Editing a minibinder against a bacterial response regulator

A glycine in a surface helix, with no side chain to cover its backbone, is the most distinctive residue of this binding site. The target is a response regulator from Candidatus Rokubacteria bacterium, and the design is a helical minibinder of 90 residues. All structures and binding effects described here are computed, not measured.

Target sequence: MLTLPGDAAQISLQATLVDQRDTVPRLQRRILVVDDEPDVVTILTRYFSDAGFLVDAASHGGDALIAVSQYRPDVVLLDVLMEGLSGVQVLERIRALDPAIRVIMISGSGDSTLRPRAMAMGAFAYVPKPLSLSDLHRQVSAALAQPGASPPA

Starting binder: MSALEILLDTIELYIETAKELKEKISDDKKLSEEIERLIKRMEEKYKKLEEMYEKGEIKEPNEETKELYDEARQAAKLIYNYYKKQEKQQ

Co-folded model of the target and the binder:
Amino acid sequence: MLTLPGDAAQISLQATLVDQRDTVPRLQRRILVVDDEPDVVTILTRYFSDAGFLVDAASHGGDALIAVSQYRPDVVLLDVLMEGLSGVQVLERIRALDPAIRVIMISGSGDSTLRPRAMAMGAFAYVPKPLSLSDLHRQVSAALAQPGASPPA
Amino acid sequence: MSALEILLDTIELYIETAKELKEKISDDKKLSEEIERLIKRMEEKYKKLEEMYEKGEIKEPNEETKELYDEARQAAKLIYNYYKKQEKQQ
Repeated sequence: MLTLPGDAAQISLQATLVDQRDTVPRLQRRILVVDDEPDVVTILTRYFSDAGFLVDAASHGGDALIAVSQYRPDVVLLDVLMEGLSGVQVLERIRALDPAIRVIMISGSGDSTLRPRAMAMGAFAYVPKPLSLSDLHRQVSAALAQPGASPPA
Repeated sequence: MSALEILLDTIELYIETAKELKEKISDDKKLSEEIERLIKRMEEKYKKLEEMYEKGEIKEPNEETKELYDEARQAAKLIYNYYKKQEKQQ
């Protein structure tokens, strides 16, 4: 069960998510959801899992950075306003770790200066809350189409 | 990067963030001194763990590295919340 964080379960889950297979003819695309609101994580995990993605989650910035390094997501859905580490700090570190990982920022209400900073640091998109799942899905599909990817169907 | 390297880098990021946030907290000398002692204690623990990592004495996350991670995360969160409360009171 990959949808709920917990101290011991989170650590064990991360150990089992190391990519162990590279011979599968179809690659299931990987999404990491980063949000400290459990309802948001549950909704996004259910939606994108139903859409055929492998989905993992983190509830704060530090766990997100650890998960990115081990899980190697194709797309990260990253909450902008998090306590402690900001989404922009997390974005910067993800981009430094692997610029192929596409990061979509998810913003509630807040500081209007954050969107330009996130986009300048290489966020793929900046999507407002409350979430339109269809809009977010379109952004995920667009992110997976770049760079060098075939156009989405 | 190994799991331990990522964890140590993340611990350092939290400690650095706590230091930056502390500089934004105004005018409560008693609180500032308490935060400074917390940060210094975390830096000492981090240096010890980093040295052990570089000497090969630890190669995987262990209880000490995980405990410091949680401590640094909670410190950054606490200081962030203090900063945001001060911002609203202006």

Each mutant is made from the current lead, the best design so far, and compared with it. Edits always refer to the binder.

Once L7K+Y69N is made, the predicted interaction with the target is severely undermined. Binder Leu7 only grazes target Ile66, but Tyr69, on the third helix, lies against target His60, Gly62 and Ile66 and hydrogen-bonds to the side chain and backbone of Asp63. The mutant cannot be placed reliably. Asparagine is probably too short to replace tyrosine, though either edit could contribute.

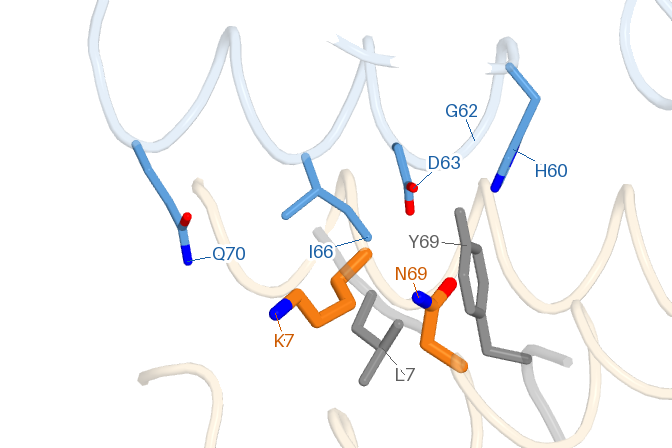
Y69N and L7K near target His60, Gly62, Asp63 and Ile66, with old side chains gray, new ones orange and target residues blue. These views use one predicted model apiece and draw its polar contacts as dashes; only those that persist from model to model count as bonds in the text.

In the Y69F+Y80F mutant, predicted recognition of the target is much poorer. Binder Phe80 still rests on target Glu83, while Phe69 keeps only its contact with target Gly62. Lacking a hydroxyl, it cannot hydrogen-bond to target Asp63, which pairs with binder Arg73 instead. That salt bridge appears to be insufficient compensation.

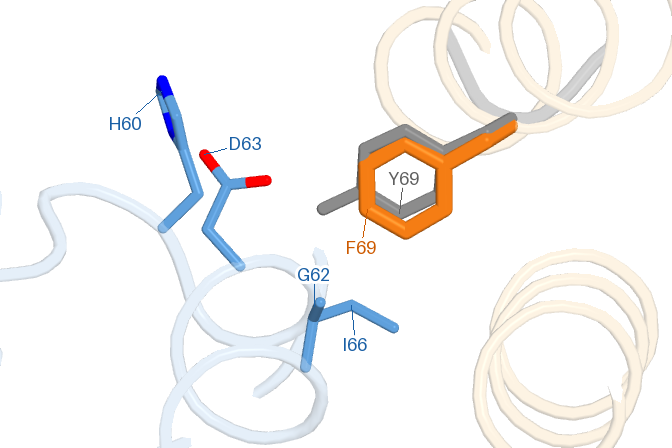
Y69F beside target His60, Gly62, Asp63 and Ile66.

Introduced into the current lead, L13Y+Y69K produces a large loss in modelled binding. Binder Leu13, on the first helix, normally nestles against target Leu85 and Arg93. No dependable arrangement emerges for the mutant. Tyrosine may crowd that spot, and flexible lysine offers no flat ring at position 69.

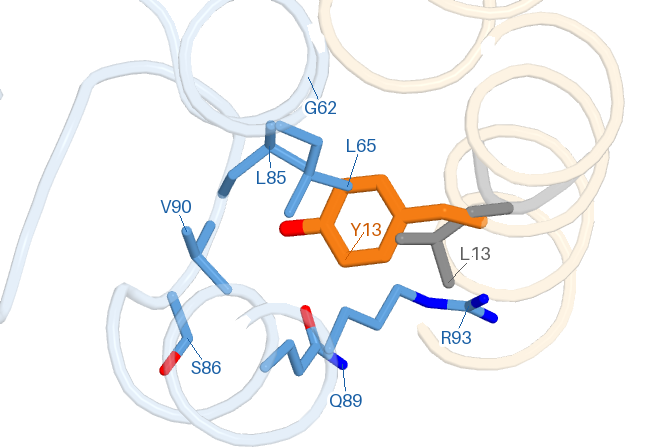
L13Y among target Leu65, Leu85, Gln89 and Arg93.

L13E+Y14S+R73H in the binder is expected to lower affinity sharply. In the lead, binder Tyr14 covers target Gly62 and Leu85 and hydrogen-bonds to His60 and the Gly62 backbone, while binder Arg73 leans on His60. The new contacts are uncertain, but a charge at 13 and a small serine at 14 plausibly strip away hydrophobic packing.

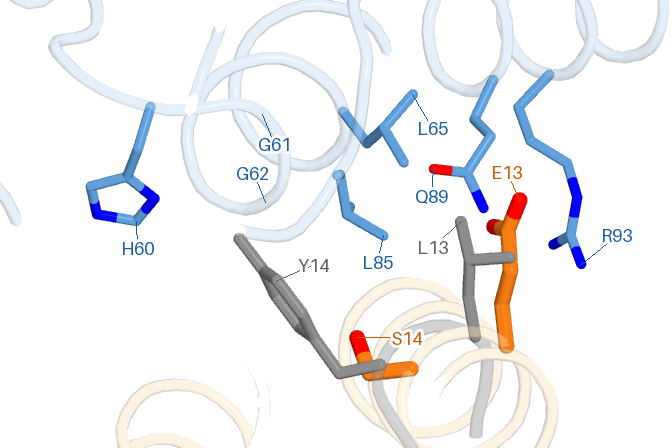
L13E and Y14S, overlaid on the lead's pose, near target His60, Gly62, Leu85 and Arg93.

For the binder carrying I6N+T17V+Y69E, computed association is strongly disfavored relative to the current lead. Binder Ile6 originally touches target Ser69, and binder Thr17 touches target Leu85 and hydrogen-bonds to Gln89. The mutant finds no convincing fit. Valine cannot make that hydrogen bond, and glutamate at 69 may be repelled by target Asp63.

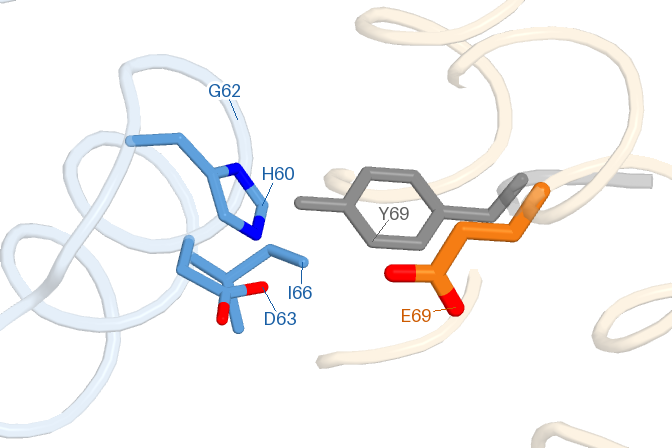
Y69E, overlaid on the lead's pose, beside target His60, Gly62, Asp63 and Ile66.

Y14F+A76Q+N81R is predicted to destabilize the complex greatly. In the lead, binder Ala76 and Asn81 just brush target Gly84 and Glu83, respectively. Losing the hydroxyl at 14 or adding bulk at 76 could be costly, but the mutant's placement is unresolved and the edits cannot be separated.

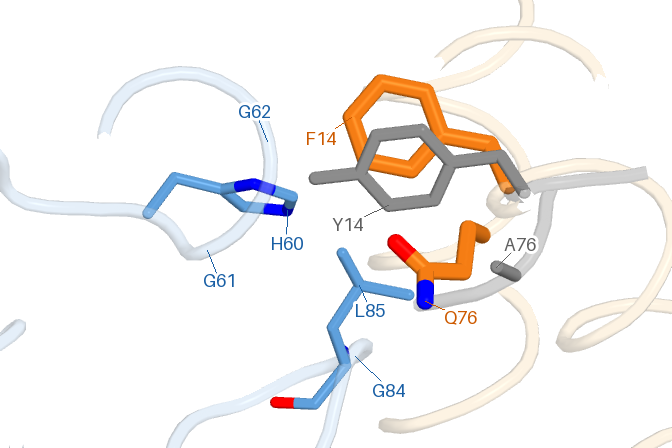
Y14F and A76Q near target His60, Gly62, Gly84 and Leu85.

Once E16D+L21A+A76G is made, the modelled interaction is weakened. Binder position 16 has no lasting target contact either way, position 21 loses its faint touch on target Gly84, and position 76 keeps its own. Elsewhere, binder Tyr14 and Tyr80 reach target Gly84 and Met82, but binder Thr17 leaves target Leu85 and binder Lys77 loses its salt bridge to target Glu83. Trimming peripheral side chains may shift how the helices sit.

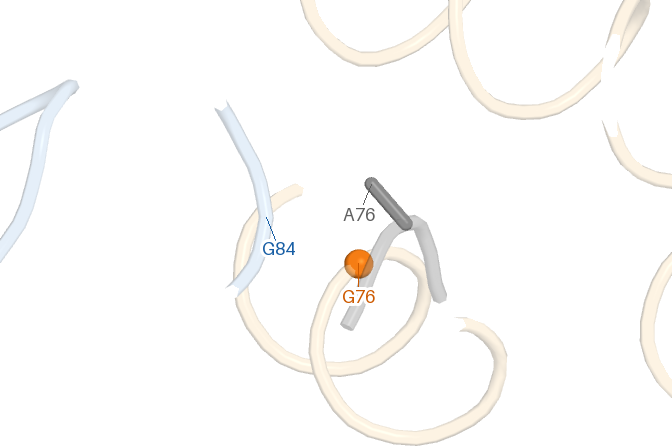
A76G opposite target Gly84.

In the D9N+Y69L mutant, computed recognition is far poorer. Binder Asp9 only skims target Arg93, so the loss of Tyr69 is the likelier cause, although the mutant yields no trustworthy contacts. Leucine is hydrophobic but supplies neither a ring nor a hydroxyl.

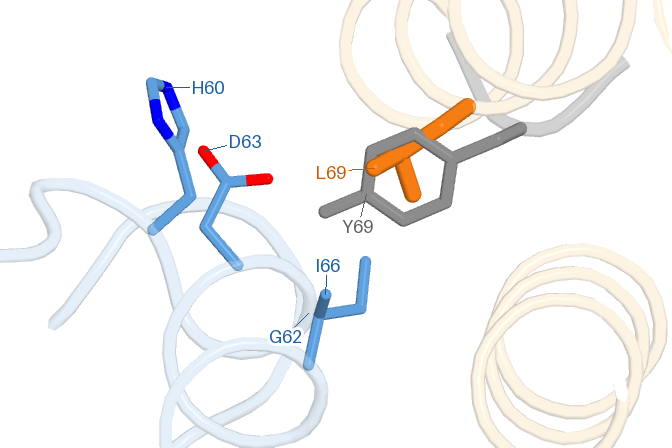
Y69L beside target His60, Gly62, Asp63 and Ile66.

Introduced into the current lead, D9N+L13P+Y14W produces a steep loss in predicted binding. Binder Leu13 and Tyr14, which both cover target Leu85, are replaced together, and no clear binding mode remains. Proline tends to break helices, and tryptophan is unlikely to reproduce tyrosine's hydrogen bonds.

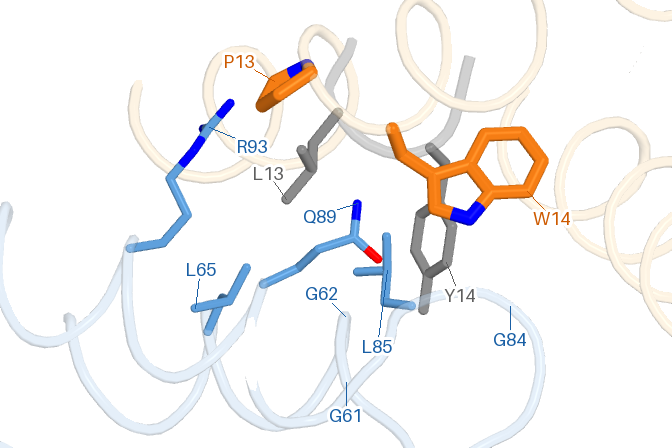
Y14W and L13P, overlaid on the lead's pose, near target Gly62, Leu65, Leu85 and Arg93.

A3L+N81R in the binder is expected to raise affinity. Binder Ala3 has no regular partner, whereas Leu3 lightly touches target Ile66 and Gln70. Binder Arg81, longer than asparagine and positively charged, lies along target Glu83 and takes over the salt bridge from binder Lys77. Either edit may help, and N81R alone seems unlikely to explain the result for Y14F+A76Q+N81R. This mutant becomes the current lead.

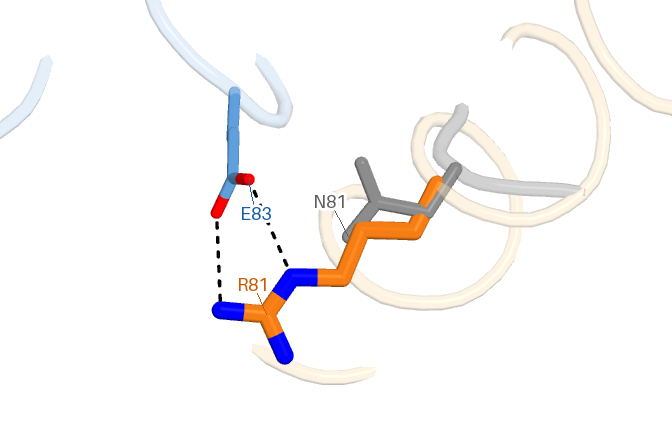
N81R beside target Glu83.

For the binder carrying D9N+Y69F+R81H, predicted association is disfavored relative to the new lead. Binder position 9 stays marginal at target Arg93. Phe69 retains packing with target Gly62 and Ile66 but loses the hydrogen bonds to Asp63, and binder His81 no longer holds target Glu83. Both polar losses plausibly contribute.

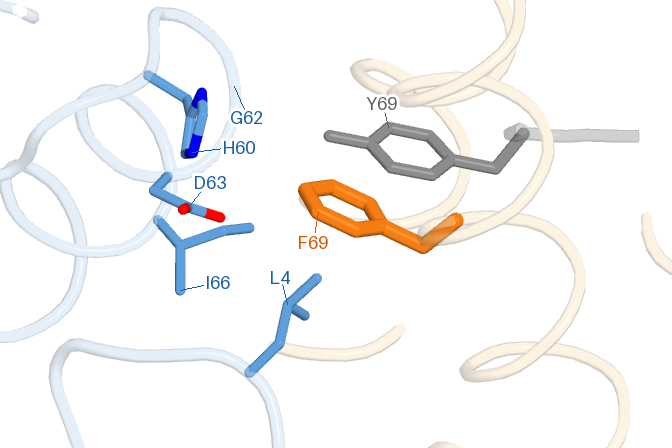
Y69F near target His60, Gly62, Asp63 and Ile66.

L13W+T17S+Y80V greatly destabilizes the modelled complex. The original side chains meet target Leu85, Arg93, Gln89 and Glu83, while the replacements cannot be located with confidence. Tryptophan may be too large for position 13, and serine and valine offer less packing surface than the residues they replace.

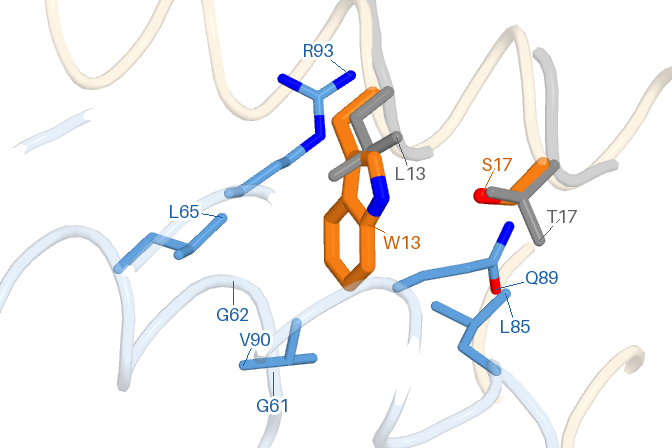
L13W and T17S among target Leu65, Leu85, Gln89 and Arg93.

Once D9Q+A76F is made, the computed interaction is badly undermined. Binder Gln9 remains at the fringe of target Arg93. Phe76 now presses on target Gly84, but binder Lys77 and Arg81 lose their packing against target Glu83. The ring may act as a wedge, gaining a contact at its neighbors' expense.

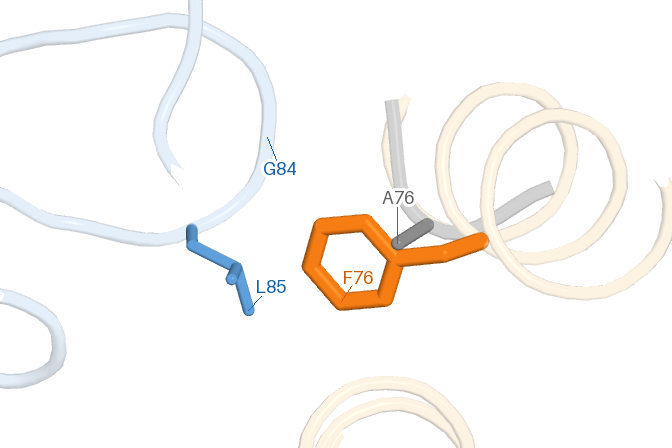
A76F opposite target Gly84 and Leu85.

In the T17Q+K77E+Y80I mutant, predicted recognition is much poorer. Binder position 17 abandons target Leu85 and Gln89 to touch Gly84 and hydrogen-bond to its backbone. Binder Glu77 bonds to target His60 and leaves Glu83, which still touches binder Ile80 and gains a salt bridge with binder Lys84. Meanwhile, binder Ile6 and Thr10 lose their packing on target Ile66 and Gly62, suggesting that the first helix is less well seated despite the new polar contacts.

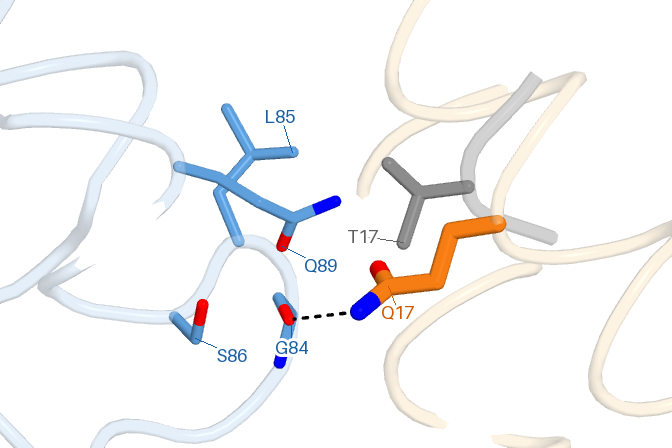
T17Q near target Gly84, Leu85, Ser86 and Gln89.

Introduced into the current lead, M1P+L7Y+Y80W produces a gain in predicted binding. Binder Pro1 settles on target Leu97, which Met1 only brushes in the lead, and Tyr7 keeps leucine's contact with target Ile66. The broader ring of binder Trp80 covers target Gly84 as well as Glu83. Binder Leu3 also closes on target Gln70, and Tyr69 adds a hydrogen bond to the target Gly62 backbone. Fuller packing at both ends may explain the gain, though no edit is isolated. All three are kept.

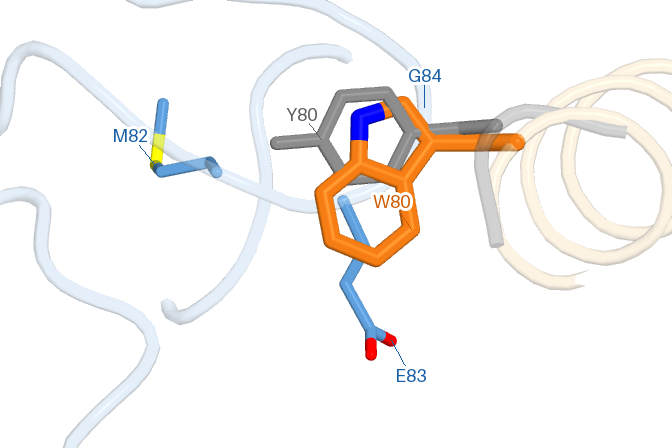
Y80W beside target Met82, Glu83 and Gly84.

The best design overall carries M1P+A3L+L7Y+Y80W+N81R. It is predicted to bind better than the start, and its interface is modelled with confidence.

Final binder: PSLLEIYLDTIELYIETAKELKEKISDDKKLSEEIERLIKRMEEKYKKLEEMYEKGEIKEPNEETKELYDEARQAAKLIWRYYKKQEKQQ

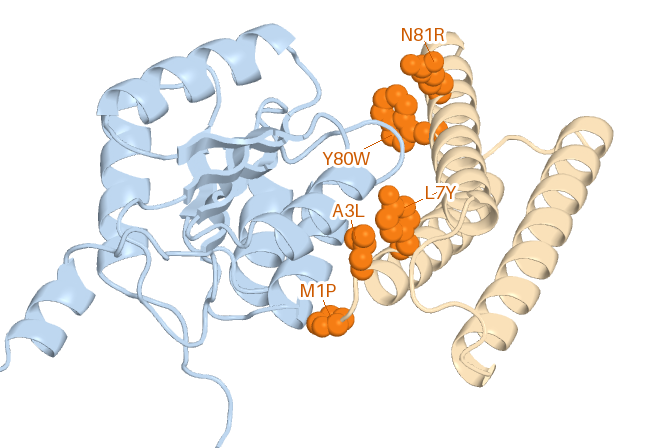
The whole final complex, with the target pale blue, the binder pale orange and side chains that differ from the start as orange spheres.

The predictions favor a binder that surrounds target Gly62 with tyrosines at positions 14 and 69, their rings against the exposed backbone and their hydroxyls bonding to it and to target His60 and Asp63. Along the first helix, binder Ile6, Thr10, Leu13 and Thr17 supply modestly sized packing side chains, with Thr17 also bonding to target Gln89. Thr10 is never edited, and the others change only in combinations, so their individual importance is inferred.

At the edges, the predictions favor nonpolar or aromatic side chains at binder positions 1, 3 and 7, facing target Leu97, Gln70 and Ile66, together with a broad ring at 80 and a long, positive side chain at 81 beside target Glu83. They favor keeping alanine at 76, opposite target Gly84. The changes to avoid are replacing Tyr14 or Tyr69, even with phenylalanine, putting a charge, proline or large ring at 13, and adding contacts that displace the packing already in place.